Substitutions in a minibinder against methylmalonyl-CoA epimerase

The target was methylmalonyl-CoA epimerase, the enzyme that interconverts the two epimers of methylmalonyl-CoA. The site spanned strands bearing hydrophobic and histidine side chains, along with neighbouring helices and loops rich in charged residues.

Target sequence: MSEVCTVNYIDHVGVAVKDIEAALAFFKKVFDLPDAEIVLMEDQGVKATLIEVGQTRLELLEPTSPDTGVGKFIERRGEGLHHLAFNVTDIAGKLKTLQTLGVDLIDPTPREGLSGTIAFVHPRSVFGILTELVESVPE

Starting binder, 63 residues: NYKEPSPEQLEEIEKTLREMRVEGKSFNEALEFVRDFLRRNGIEGSEEEIEELVEIYMPYESQ

Predicted complex (target, then binder):
């Protein structure tokens, strides 16, 4: 059993924004990024979109209200980088490995997400970066 | 504010916040839990500190 949590690639970078339509239009116009569908994730308090950028994705997040996690993030820190997501294989095994290494976890067991199985790592263990592990659903 | 939660009290708060996250509790429900916990234990915390703690445990799920 490996004593490390091997990362396959950066799955996405999450960015908190005040106006997701305006932000998407900006990235398309200024950086020539592709169009993407905006999805309302009401249970998570956000509108979100995943913009393809090479082999990774840029995830834009607009809070549905100020009384949400992303809403409070913007209130305290403004718009900007919210989280970093690493793609992994065998997320349950990787979480056990992280616990053995003394890494603090928000999600000690995996959770279902829209594009796969996910778990968040506590930012105090990762230089203040809210870090996510993602195990993709095979196509 | 000269009284802070002990490491054990923080661990208990965090454990409960993880459970609330699994149960799908709202951000406001988690805020109420932390406020109540601090009050019952005679701990003073600013709203900003309480919101910061809850924010960490109530991130959205990724796509």
């Amino acid at each position: 059993m490996s004593e490390v949590c091997t990362v396959n690639y950066i799955d996405h970078v999450g960015v908190a924004v005040k106006d997701i339509e305006a932000a998407l239009a900006f990235f398309k116009k200024v950086f020539d990024l592709p169009d993407a569908e905006i999805v309302l994730m009401e249970d998570q308090g956000v509108k979100a979109t995943l913009i393809e950028v090479g082999q990774t994705r840029l995830e834009l997040l607009e809070p549905t209200s100020p009384d949400t996690g992303v809403g409070k993030f913007i209130e305290r820190r403004g718009e900007g980088l919210h989280h970093l997501a690493f793609n992994v294989t065998d997320i349950a095994g990787k979480l056990k490995t992280l616990q053995t290494l003394g890494v603090d976890l928000i999600d000690p067991t995996p959770r279902e997400g829209l594009s796969g199985t996910i778990a968040f790592v506590h930012p105090r263990s990762v230089f203040g970066i809210l870090t996510e592990l993602v195990e993709s659903v095979p196509e | 504010n000269y009284k802070e939660p002990s490491p054990e009290q923080l661990e208990e708060i965090e454990k409960t916040l993880r459970e609330m996250r699994v149960e799908g509790k709202s951000f406001n429900e988690a805020l109420e839990f932390v406020r109540d916990f601090l009050r019952r234990n005679g701990i003073e915390g600013s709203e900003e500190e309480i919101e910061e703690l809850v924010e960490i445990y109530m991130p959205y799920e990724s796509q």

Every structure and binding outcome here came from prediction, and nothing was measured. Each step made substitutions in the baseline, the best binder up to that point, and these were discarded unless described as kept.

Step 1. Relative to the baseline, E14Y made the predicted interaction weaker. Glu14, in the binder's first helix, had formed a salt bridge with target Arg124. The tyrosine variant could not be placed reliably, possibly because a neutral ring could not replace that charge pair.

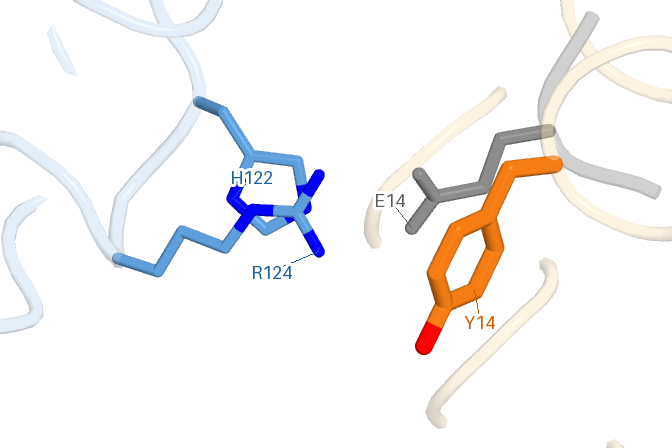
E14Y beside target His122 and Arg124, with the old side chain gray, the new one orange and target residues blue. Dashes in these pictures mark polar contacts in a single prediction; only those that persist from model to model count as bonds in the text.

Step 2. For the E51D variant, the predicted affinity held steady. In the binder's third helix, aspartate packed against target Lys72 and formed a salt bridge with it, as glutamate had, so the shorter acid apparently sufficed. Elsewhere, binder Glu61 lost a backbone hydrogen bond to target Gln44.

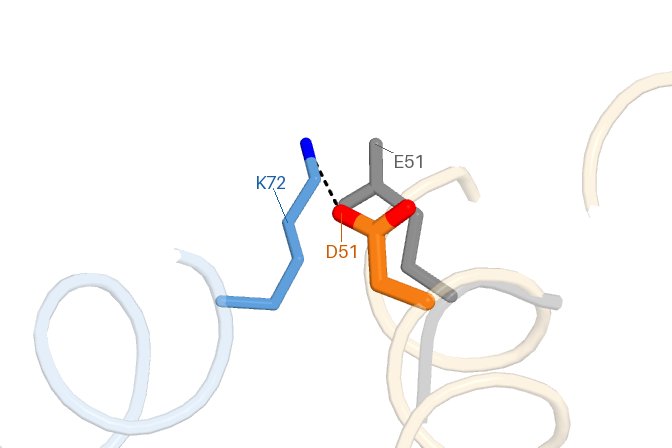
E51D beside target Lys72.

Step 3. Y57M was predicted to be an improvement and was kept. Binder Tyr57, in the third helix, had rested against target Ile106 and His122, which methionine only grazed. The slimmer, flexible side chain may have let its neighbours settle: despite some lost packing elsewhere, binder Pro59 reached target Ile106, binder Glu55 paired with target Arg77, and binder Glu48 gained a backbone hydrogen bond to target Arg76.

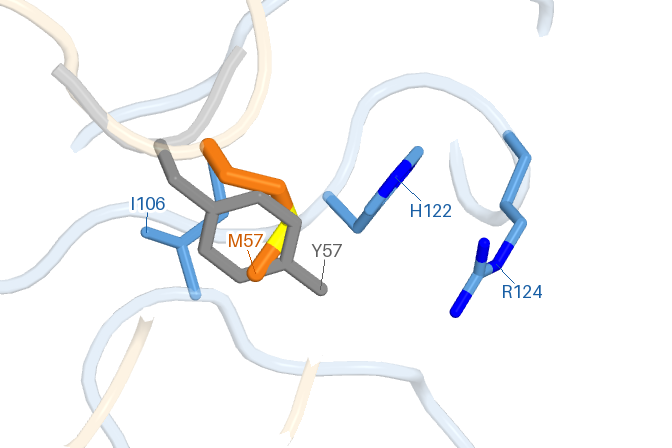
Y57M with target Ile106, His122 and Arg124.

Step 4. Following M57I, the modelled complex showed impaired binding. Isoleucine also only brushed target Ile106 and His122, but binder Glu51 lost its packing and salt bridge with target Lys72. Branching close to the backbone may have suited this helix less well.

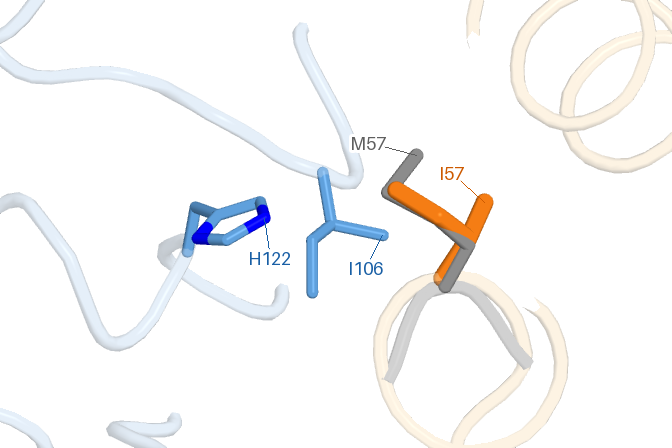
M57I with target Ile106 and His122.

Step 5. Together, R21Y and P59W weakened the predicted interaction. Binder Arg21, in the first helix, had made a salt bridge with target Asp107 and a backbone hydrogen bond to target Arg111. Pro59, in the binder's tail loop, had lain against target Ile106, Phe120 and Leu130. No dependable pose emerged, and either lost charge or added bulk could have been responsible.

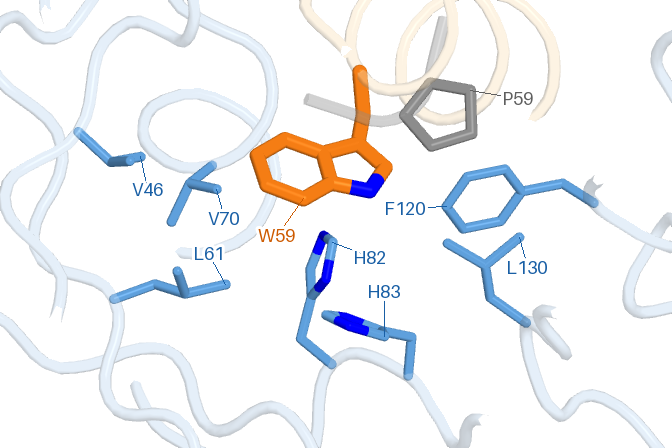
P59W among target residues including His82, Phe120 and Leu130.

Step 6. For the variant with F27H, N28H, M57I and E61Q, the computed affinity declined sharply. In the binder's second helix, Phe27 had packed against target Thr68, Gly69 and Lys72, while binder Asn28 skimmed target Asp67. The binder's tail residue Glu61 had touched target Gln44. The new arrangement was uncertain, and although M57I had been unfavorable alone, the other effects could not be separated.

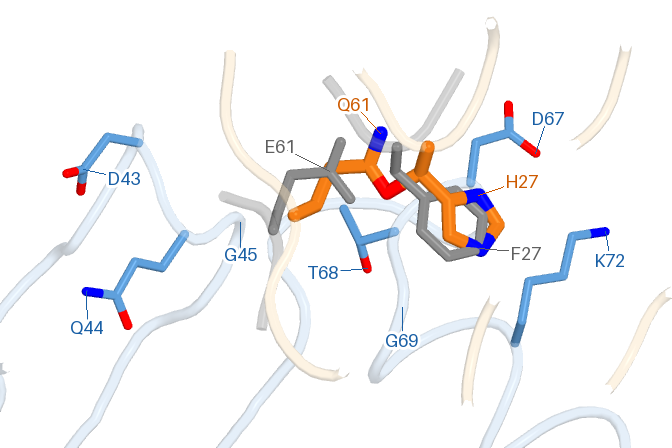
E61Q and F27H with target Gln44, Thr68, Gly69 and Lys72.

Step 7. Combining E48I, E51R, E52D and E61D was predicted to be a large setback. Binder Glu48, Glu51 and Glu52 had faced target Lys72 and Arg76 from the third helix, and binder Glu61 had met target Gln44. Arginine at position 51 plausibly repelled that basic patch, but with several changes and no trustworthy pose, the cause remained open.

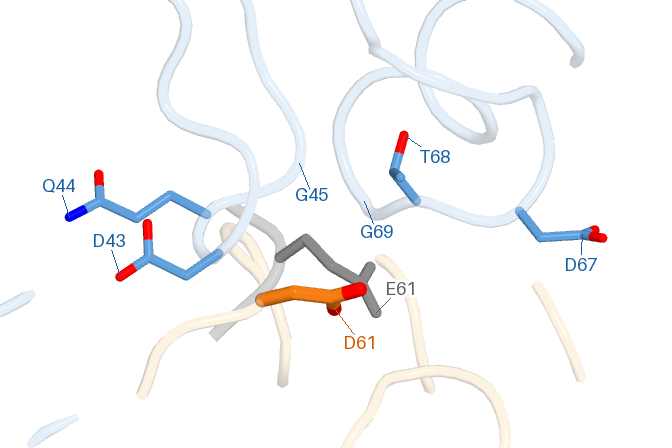
E61D near target Asp43, Gln44 and Gly45.

Step 8. Following N28E, the complex showed essentially unchanged predicted binding. Binder Asn28 had scarcely met target Asp67, and glutamate put a like charge beside it. New contacts, including a hydrogen bond from binder Ser62 to target Glu132, may have offset any repulsion.

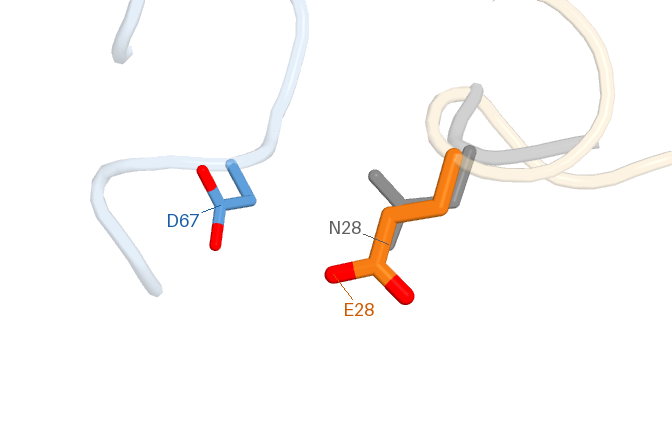
N28E beside target Asp67.

Step 9. Relative to the baseline, E51D with E55M made the predicted interaction stronger, and both were kept. Binder Asp51 formed salt bridges with target Lys72 and Arg76, where glutamate had reached only the lysine. In the same helix, binder Met55 gave up a salt bridge with target Arg77 but extended its packing from target Phe73 to Lys72 and Arg76. Methionine probably suited the aromatic ring and the hydrocarbon stems of those basic residues.

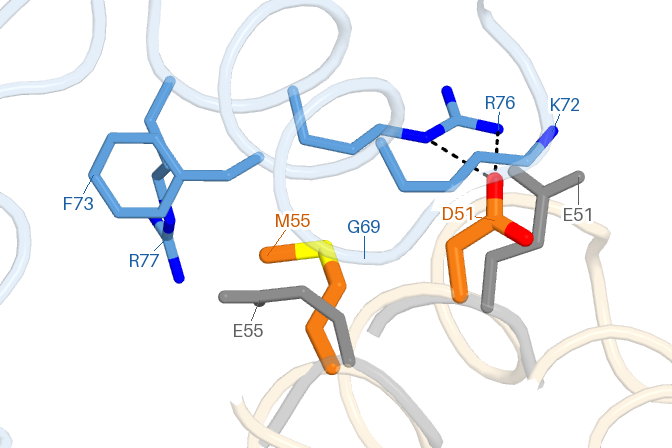
E55M and E51D with target Lys72, Phe73, Arg76 and Arg77.

Step 10. For the variant with R21W and E61Y, the predicted affinity fell steeply. Binder Arg21 had paired with target Asp107, and binder Glu61 in this baseline with target Arg111. Bulky neutral rings could preserve neither salt bridge, which may explain why the variant had no convincing placement.

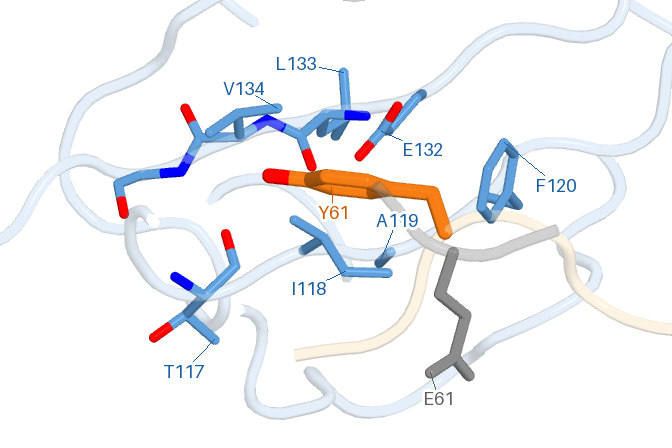
E61Y, overlaid on the earlier design's pose, near target Ile118, Phe120 and Glu132.

Step 11. E48W was likely a setback, according to the prediction. Binder residue 48 lay against target Arg76 as either glutamate or tryptophan, so the contacts did not explain the result. Losing a negative charge near a basic patch was one possible cause.

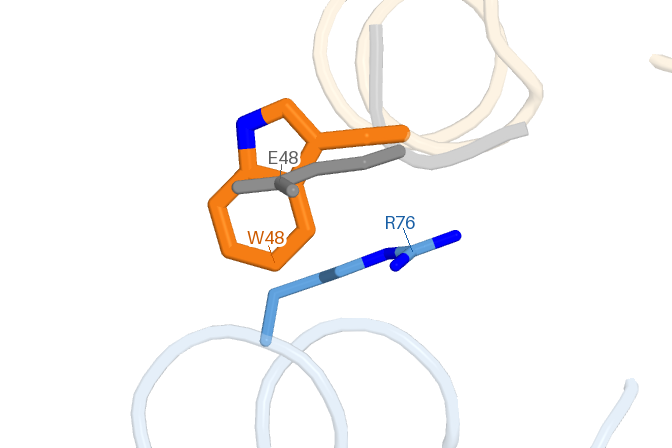
E48W beside target Arg76.

Step 12. Following E52R and P59I, the modelled complex showed severely impaired binding. Binder Glu52 had formed a salt bridge with target Arg77, and binder Pro59 had fitted against target Ile106, Phe120 and Leu130. The variant's position was unresolved; charge reversal, loss of proline's backbone constraint, or both may have mattered.

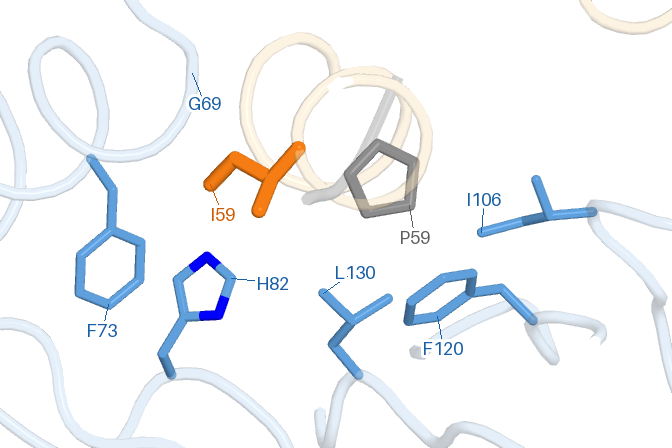
P59I with target Phe73, Ile106, Phe120 and Leu130.

Step 13. N28P made the predicted interaction neither stronger nor weaker. Like asparagine, proline made only glancing contact with target Asp67. Together with N28E, this suggested a tolerant binder position at the edge of the interface.

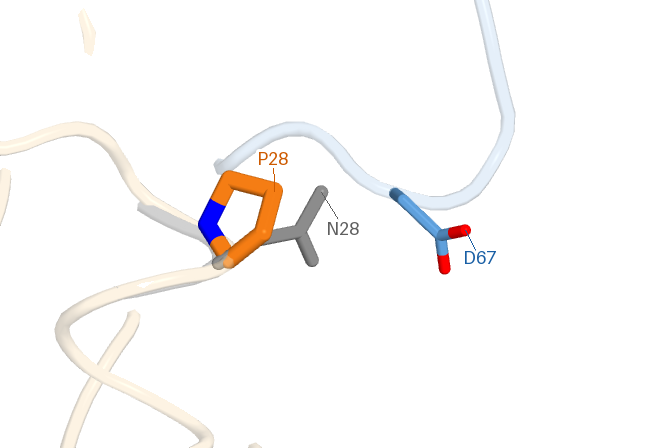
N28P beside target Asp67.

Step 14. For the E14Q variant, the computed affinity declined. Binder residue 14 exchanged its salt bridge with target Arg124 for faint contact with target Asp104 and His122, and binder Glu61 lost its bridge to target Arg111. Because glutamine is close to glutamate in size, the result pointed to charge, consistent with E14Y.

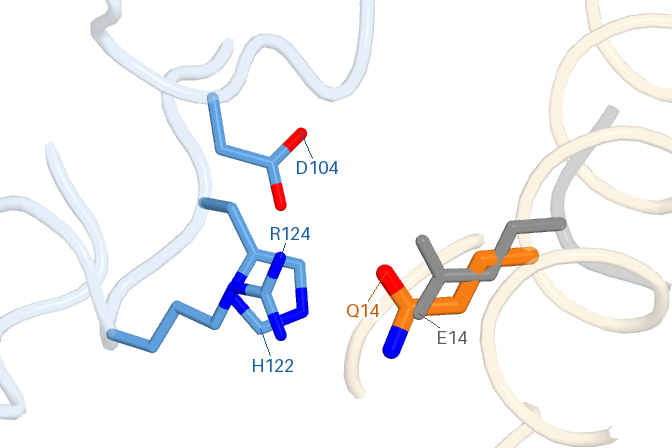
E14Q with target Asp104, His122 and Arg124.

Step 15. M55E was predicted to be a setback. The restored glutamate paired with target Arg76 but packed only against target Phe73, while binder Asp51 and Glu52 lost their bridges to target Arg76 and Arg77, respectively. This reversal isolated the value of binder Met55, which may have supplied packing without competing with neighbouring acids.

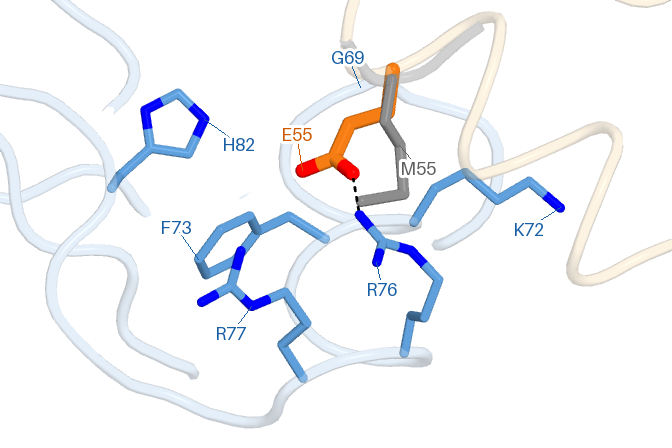
M55E with target Lys72, Phe73, Arg76 and Arg77.

Step 16. Following P5A and L10M, the complex showed improved predicted binding, and both were kept. Neither position, in the binder's opening loop and first helix respectively, held a consistent target contact before or after. Binder Glu61 gained packing against target Gln44, but the contacts offered no clear explanation.

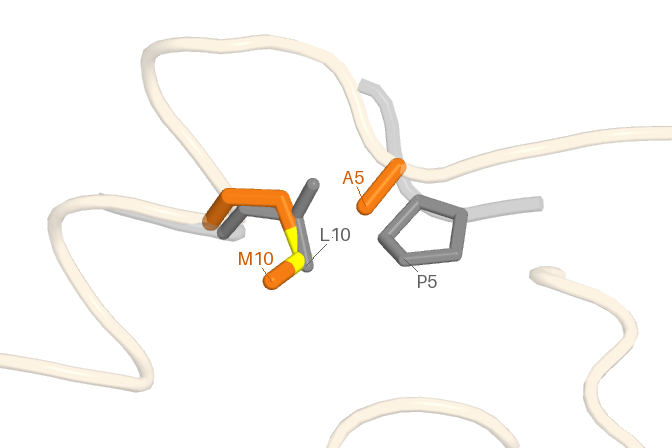
P5A and L10M, with no target residue near enough to draw.

Step 17. Relative to the baseline, V22K, N28P, Y60R and E61S made the predicted interaction stronger, and all were kept. In the binder's tail, Tyr60 had contacted target Leu61 and Phe120 and hydrogen-bonded to target His83. Arginine still met Phe120, and formed a salt bridge with target Glu59 and a hydrogen bond with target Gln44. Binder residue 61, now serine, shifted its hydrogen bonding from the backbone of target Gln44 to that of Gly69. Binder positions 22 and 28 remained peripheral, near target Arg111 and Asp67. The rearranged tail was a plausible cause, though no substitution could be credited alone.

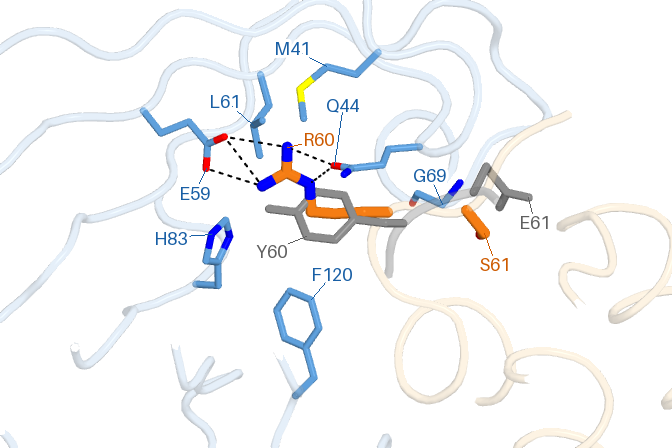
Y60R and E61S with target Gln44, Glu59, Gly69 and Phe120.

Step 18. For the variant with A5P, L31A, L53V and R60Y, the predicted affinity declined. Binder Tyr60 packed broadly, including against target Val70, His82 and His83, but offered target Glu59 a hydrogen bond in place of a salt bridge. The other positions made no lasting target contact. Shortening leucines in the binder's second and third helices might have loosened its fold, so the loss could not be assigned to R60Y alone.

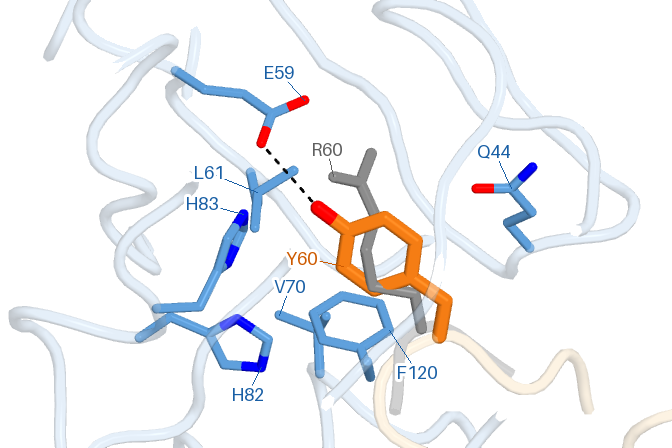
R60Y with target Gln44, Glu59, Val70, His82 and His83.

Step 19. R21Q was predicted to be a large setback. Binder Arg21 had packed against target Ile106, Asp107 and Arg111, with a salt bridge to the aspartate; glutamine only skimmed them. Binder Glu48 and Asp51 also lost contact with target Arg76. This single substitution suggested that arginine's charge and reach both mattered, in keeping with steps 5 and 10.

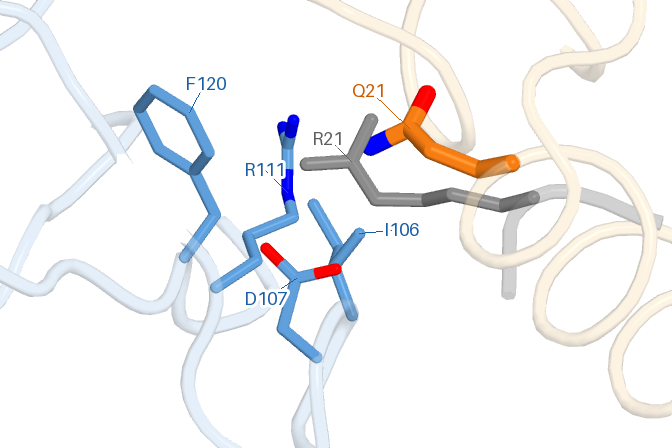
R21Q with target Ile106, Asp107, Arg111 and Phe120.

The best design came from step 17 and was predicted to bind far better than the starting binder, with a confidently modelled interface. It carried P5A, L10M, V22K, N28P, E51D, E55M, Y57M, Y60R and E61S.

Final sequence: NYKEASPEQMEEIEKTLREMRKEGKSFPEALEFVRDFLRRNGIEGSEEEIDELVMIMMPRSSQ

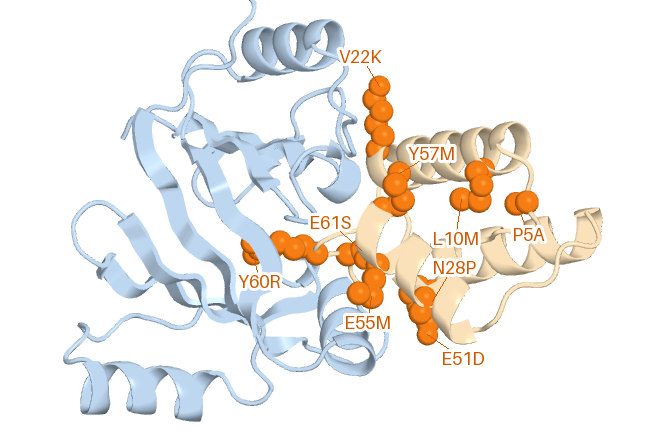
The final complex, with the target pale blue, the binder pale orange and side chains that differ from the start as orange spheres.

Overall, the predictions favored complementary charges around well-fitted hydrophobic contacts. In the binder's first helix, that meant Glu14 opposite target Arg124 and, especially, Arg21 opposite target Asp107. In the third helix, they favored acids at 48, 51 and 52 facing target Lys72, Arg76 and Arg77, methionine at 55 against target Phe73, and methionine over tyrosine or isoleucine at 57. Binder Phe27 and Pro59 supplied packing, binder Arg60 paired with target Glu59, and the small binder Ser61 bonded to the target backbone, although support for these and for position 52 came only from combined substitutions. Binder position 28 was tolerant. The predictions disfavored neutralizing binder residues 14 or 21, tryptophan at 48, and combinations that put arginine against the basic patch or replaced binder Pro59 with a larger residue.